The target is a bacterial S1 motif domain-containing protein.

Target sequence: MPMSKENCWQDTKHKLPIGTRVCGQVTKHQPFGFFVVLPDVEFEGLIQITDIKDEGHVMPSEFPEIGSTVEAVVLGFKELGRQVWLGIKPSQMRCSNLPNNR

Starting minibinder sequence: SNSFSSSAEKELIKIAKKVKKRLKKEGVNVDELDDEKLNKIIKKVAKKVFKEEYGDIVDDDVIDLIASVVKEIIKKNS

Every structure and binding outcome described here comes from computation, with no experimental measurement behind it.

The first mutant, V62P, is predicted to be neutral relative to the template, the best design so far and at this point the starting sequence. In the binder's third helix, V62 rests against target F32 and Q48. Proline keeps Q48 and exchanges F32 for I49 and T50. Its position near the start of the helix may explain why the rigid ring is tolerated. The template retains valine.

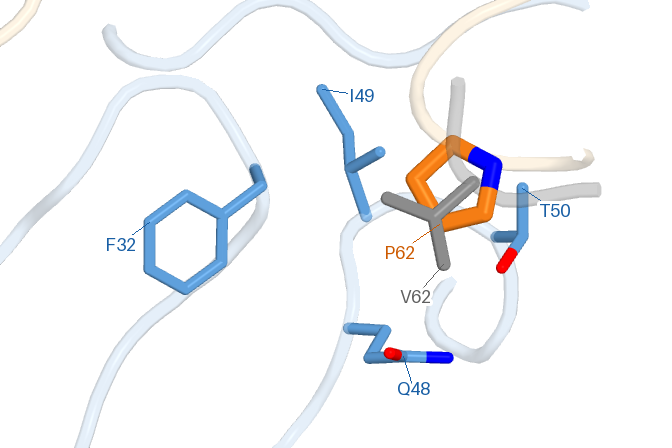
V62P beside target F32, Q48, I49 and T50, with the old side chain in gray, the new one in orange and target residues in blue. Here and below, any dashes link polar atoms that lie close in one sampled model; the description keeps to bonds found in a majority of the models.

I57R leaves predicted binding essentially unchanged. Binder I57, in the loop between the second and third helices, only grazes target Q83, and arginine makes similarly faint contact with target L80. The added positive charge appears to find no partner, and the replacement is not kept.

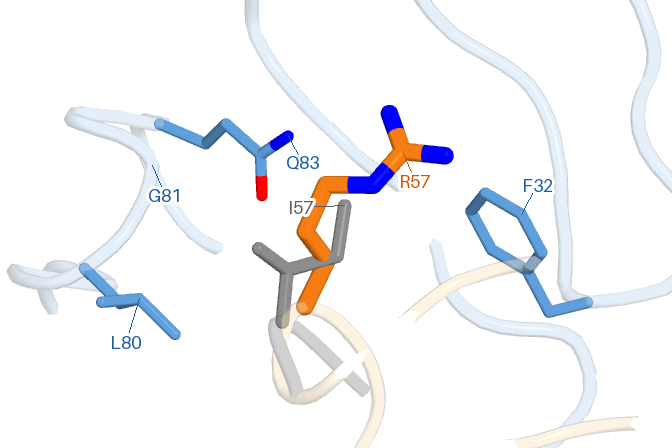
I57R with target F32, L80, G81 and Q83.

With Y54F, the prediction shows neither gain nor loss. Both aromatic side chains reach from the binder's second helix to target P31 and F32, which suggests that the ring supplies the contact and the hydroxyl is dispensable. Tyrosine stays.

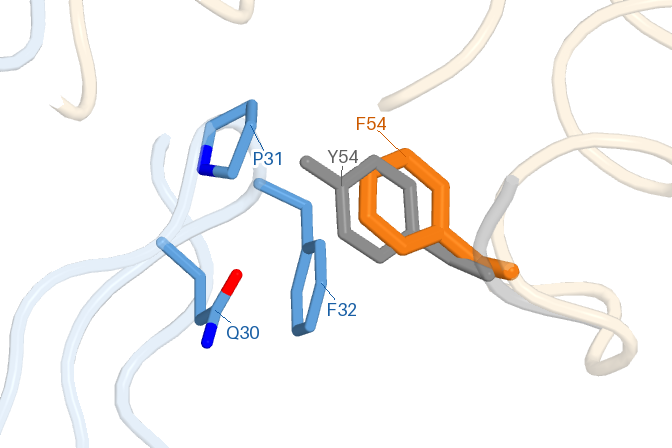
Y54F with target Q30, P31 and F32.

The mutant combining F4I, F50Y and V62A is predicted to bind worse. In the template, binder F4 brushes target H29, F50 in the second helix lies against target F32, and V62 meets both F32 and Q48. The mutant cannot be placed reliably on the target, so its contacts are unknown. Altering two neighbours of F32 at once may disturb that hydrophobic patch, but no single replacement can be blamed, and all are discarded.

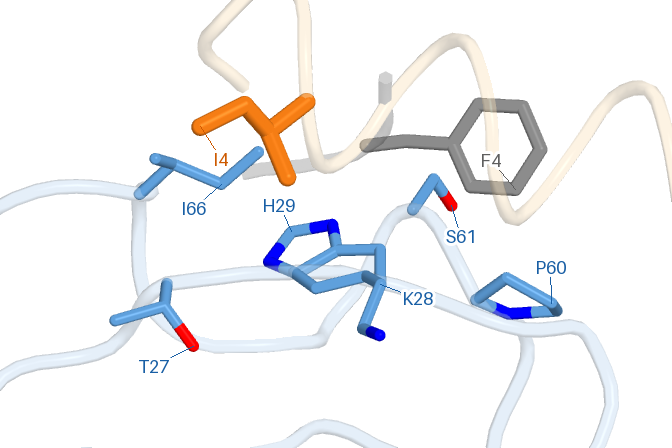
F4I, laid onto the template's pose, with target T27, K28, H29, P60, S61 and I66.

V69N is expected to enhance affinity. Valine at this position in the binder's third helix touches target M59. Asparagine preserves that contact and adds a hydrogen bond to the backbone of target V58. The gain may come from an uncharged side chain that extends a little farther toward this loop, with the hydrogen bond as one possible contribution. This mutant becomes the template.

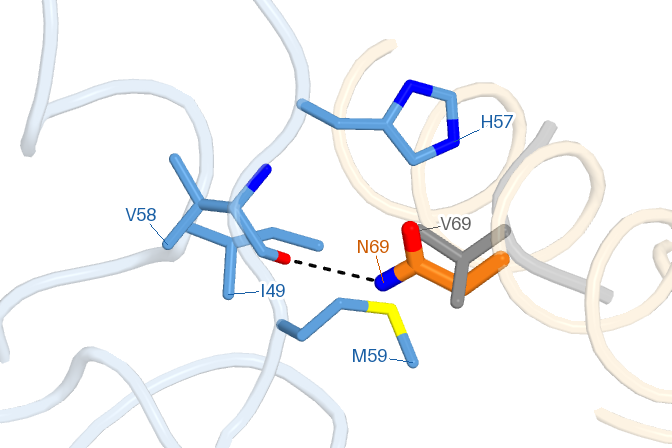
V69N with target I49, H57, V58 and M59.

N69L comes out level with the new template in the prediction. Leucine stays against target M59 but cannot form the hydrogen bond. Elsewhere, binder I57 and V58 gain contacts with target F35 and Q48, respectively, while binder L12 loses target M59 and binder V62 loses target I49. The hydrogen bond thus seems replaceable when a nonpolar side chain of similar size fills the site. N69 is retained.

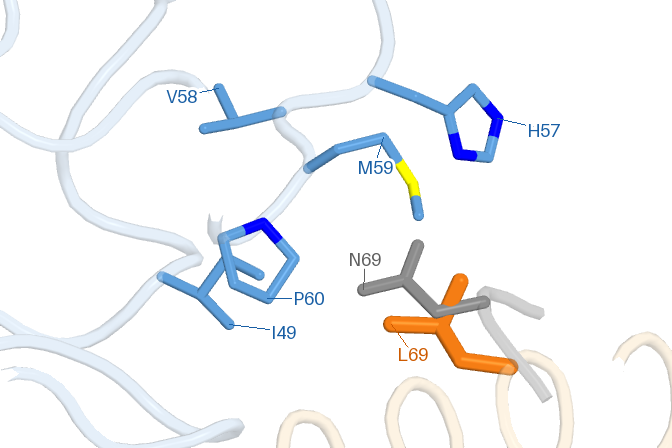
N69L with target I49, H57, V58, M59 and P60.

N69D is predicted to be deleterious. Aspartate holds neither the hydrogen bond to target V58 nor any other consistent contact. Binder L12, F50 and Y54 also lose target M59, F32 and P31, respectively, although binder D56 and I57 find new partners. Because aspartate resembles asparagine in size, charge is the likelier cause: a carboxylate is costly to bury beside methionine and cannot donate a hydrogen bond. The template is unchanged.

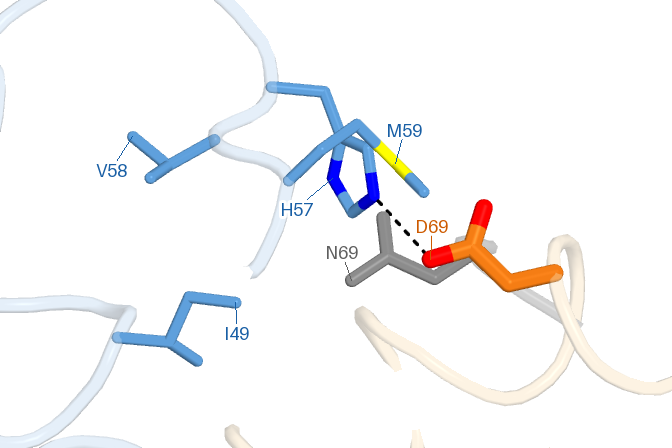
N69D with target I49, H57, V58 and M59.

The replacement D59E is expected to reduce affinity and is not adopted. Binder D59, in the loop before the third helix, forms a salt bridge with target K78, and glutamate forms it too. The contacts do not explain the decline.

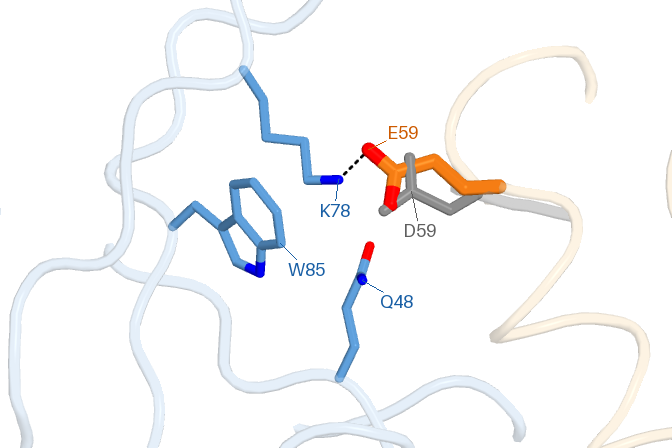
D59E with target Q48, K78 and W85.

Together, S5T, A8Y and E11W are predicted to bind far worse. In the template, binder S5 skims target H29. In the first helix, A8 sits against target H29, Q30 and P60, and E11 lies along target P31. No dependable binding arrangement emerges for the mutant. Large aromatic rings may crowd a surface that closely fits alanine, though the individual effects cannot be separated. None is carried forward.

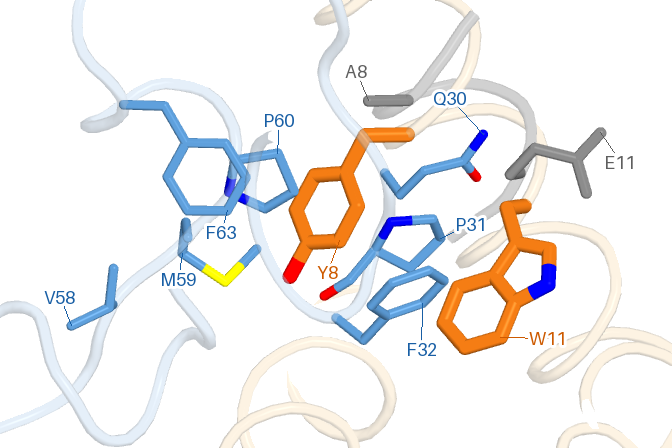
A8Y and E11W, laid onto the template's pose, with target Q30, P31, F32, V58, M59, P60 and F63.

L12I falls far behind in the prediction. Binder L12, in the first helix, contacts target M59 and P60, whereas the isoleucine mutant has no well-defined placement on the target. The two residues have the same volume and similar hydrophobicity, so shape probably matters: branching next to the backbone may spoil the fit or weaken the helix. Leucine remains.

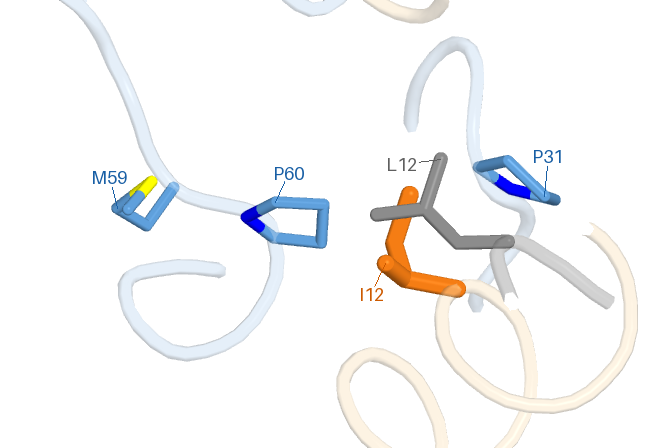
L12I with target P31, M59 and P60.

L65M is predicted to bind far better. From the binder's third helix, leucine touches target I49 and T50, and methionine keeps both while extending to target V58. Its longer, flexible side chain plausibly fills this largely nonpolar site more completely. Binder D56 also gains target L80, and the backbone of binder I57 forms a hydrogen bond with target Q48. The predicted gain comes despite binder L12 losing target M59, binder Y54 losing target P31, and binder D59 losing its salt bridge to target K78. The template now carries M65 and N69.

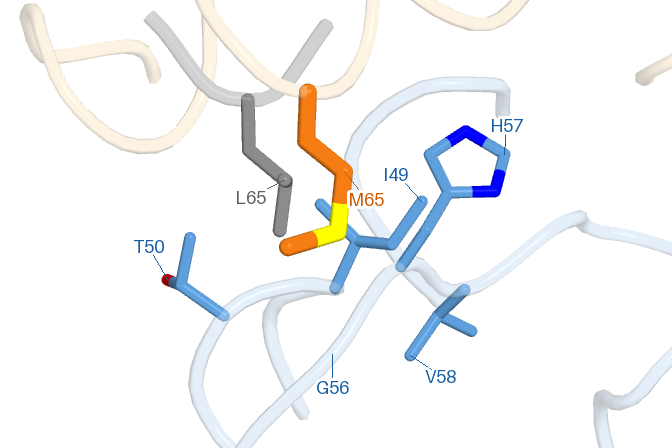
L65M with target I49, T50, G56, H57 and V58.

The mutant with E9M, V58F and E72M comes out ahead in the prediction. Binder E9, in the first helix, has only a marginal contact with target S61, while methionine there lies across target M59, P60 and S61. In the binder's loop, F58 meets target F32 as valine did. In the third helix, E72 has no persistent partner, but M72 reaches target H57 and M59.

Binder Y54 regains target P31 and binder D61 picks up target T50, while the binder's F50–P31, D56–L80 and I57–Q48 links to the target disappear. Exchanging glutamates for methionines on either side of target M59 plausibly widens the hydrophobic interface, but the benefit can be assigned only to the set. All three replacements enter the template.

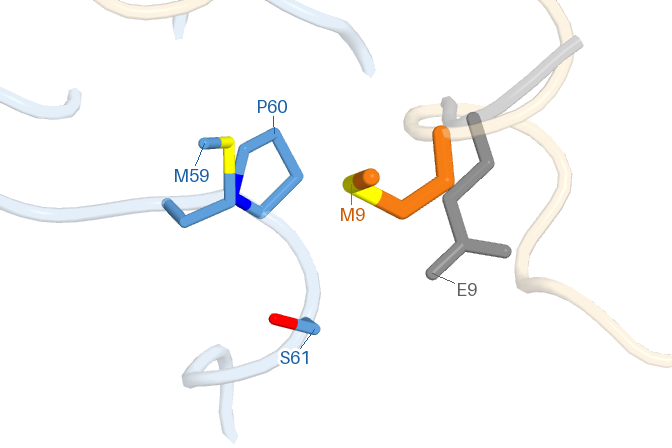
E9M with target M59, P60 and S61.

Combining A8I, F50I and M65A is expected to reduce affinity sharply. Isoleucine at binder position 8 keeps target H29 and P60 and gains F63, but loses Q30 and P31. Binder I50 no longer holds target F32. Binder A65 retains only target I49, giving up the T50, H57 and V58 contacts of methionine, and binder M9 loses target M59, P60 and S61. Added bulk at position 8 may displace the first helix while the smaller residues leave gaps, although their shares are unresolved. The mutant is set aside.

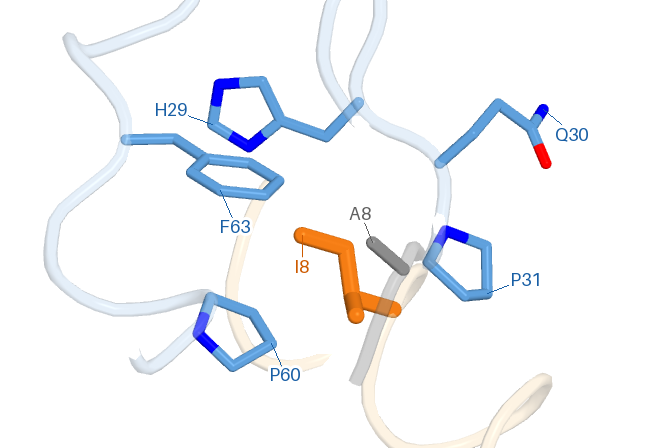
A8I with target H29, Q30, P31, P60 and F63.

For S6P, F50Y and I57E together, the prediction is much worse binding. In the template, binder S6 is at the fringe of target H29, F50 adjoins target F32, and I57 leans on target L80. The modelled complex is too uncertain to yield new contacts. Proline restricts the backbone, and the other replacements put polar groups near hydrophobic partners, so any could contribute. F50Y has now appeared in two mutants predicted to bind worse, though never alone. The template stands.

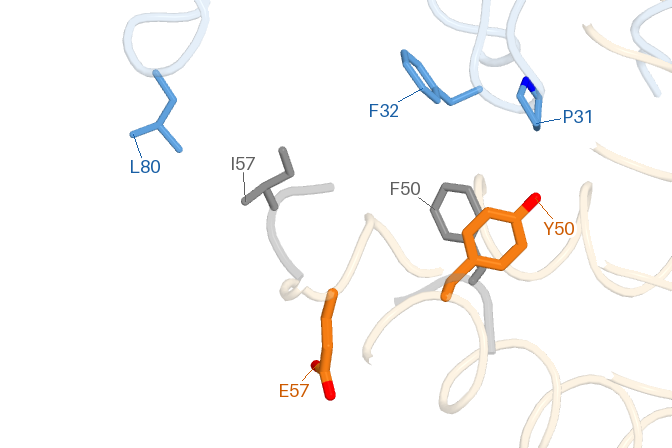
F50Y and I57E, laid onto the template's pose, with target P31, F32 and L80.

M9E, M65N and N69V jointly come out behind in the prediction. Glutamate at binder position 9 loses target M59 and only grazes P60 and S61. Binder N65 keeps target I49 and H57 and forms a hydrogen bond to the V58 backbone, but loses T50. Binder V69 still touches target M59, without the hydrogen bonds that N69 makes in this template to target H57 and the V58 backbone.

Binder S68 gains a hydrogen bond to target H57 and binder F50 reaches target P31, while binder I66 and M72 lose target F32 and H57, respectively. The new polar contacts apparently do not repay the combined losses, and the replacements are dropped.

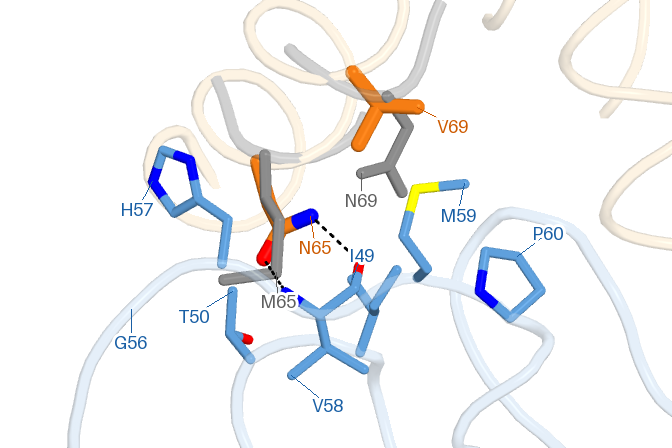
M65N and N69V with target I49, T50, G56, H57, V58, M59 and P60.

I66V has no appreciable effect on predicted affinity. Either side chain extends from the binder's third helix to target P31 and F32, so the extra carbon of isoleucine seems to add little. The template keeps I66.

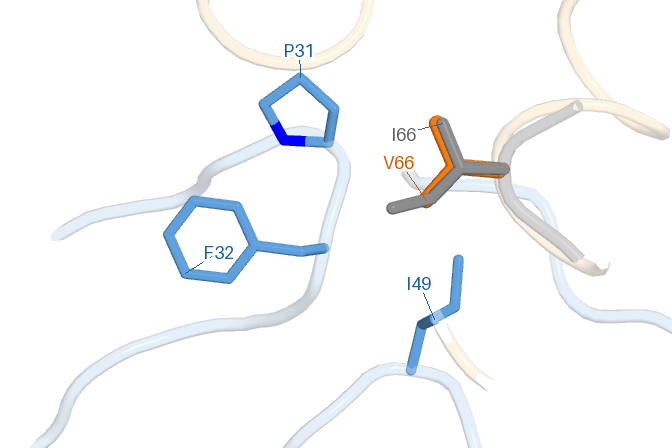
I66V with target P31, F32 and I49.

N69Y is predicted to be strongly deleterious. Tyrosine maintains contact with target H57 and M59 and a hydrogen bond to the V58 backbone, but loses the hydrogen bond to H57. Binder M72 separates from target H57 and M59, and binder I66 from target F32, although the salt bridge between binder D59 and target K78 returns. Since the smaller leucine was tolerated here in an earlier template, the ring probably takes too much room and displaces neighbouring contacts. Asparagine is kept.

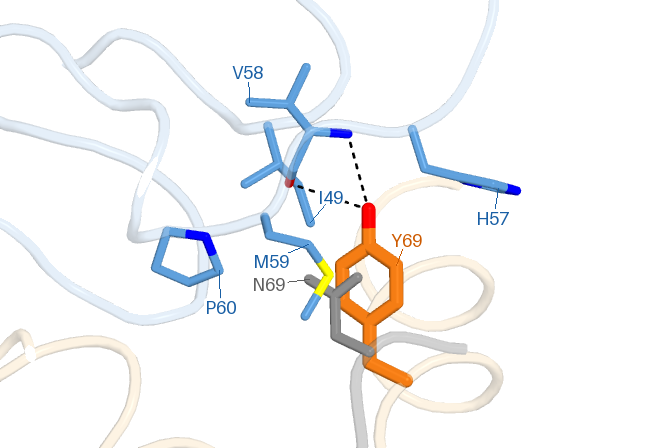
N69Y with target I49, H57, V58, M59 and P60.

The best design overall carries E9M, V58F, L65M, V69N and E72M. It is predicted to bind far better than the starting design, with a confidently modelled interface.

Final sequence: SNSFSSSAMKELIKIAKKVKKRLKKEGVNVDELDDEKLNKIIKKVAKKVFKEEYGDIFDDDVIDMIASNVKMIIKKNS

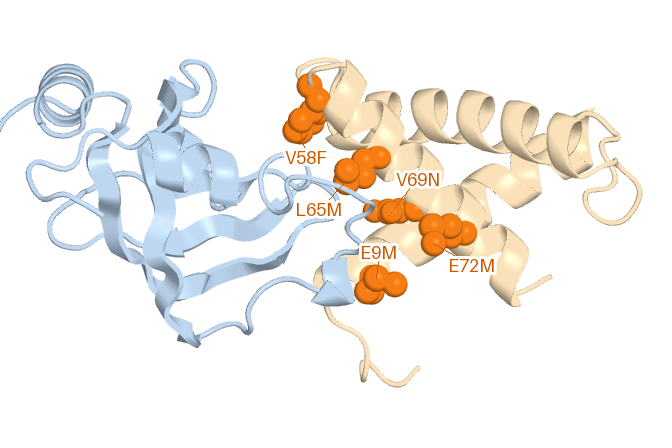
The final complex, with the target in pale blue, the binder in pale orange and side chains that differ from the start as orange spheres.

The predictions favor a largely hydrophobic binder face that covers target P31 and F32, I49 and T50, and the stretch from H57 to S61. Binder position 65 gives the largest predicted gain from a single replacement, with a long, flexible methionine reaching from target I49 to V58. Position 69 suits a medium-sized, uncharged residue: asparagine or leucine fares well, whereas valine, aspartate and especially tyrosine are less favored. Methionines at binder positions 9 and 72 flank target M59, though their predicted benefit is shown only together with F58.

Around target P31 and F32, the favored binder has aromatic rings at positions 50, 54 and 58 and an aliphatic residue at 66. Phenylalanine serves equally at 54, as does valine at 66, and the binder tolerates arginine at 57 and proline at 62. In the first helix, the predictions favor leucine at 12 and, on the evidence of combined mutants only, a small residue at 8.

The clearest changes to avoid in the binder are isoleucine at 12, negative charge or a large ring at 69, and glutamate in place of D59. Enlarging A8, replacing F50 and shortening M65 also warrant caution, since each appears only in combinations predicted to bind worse.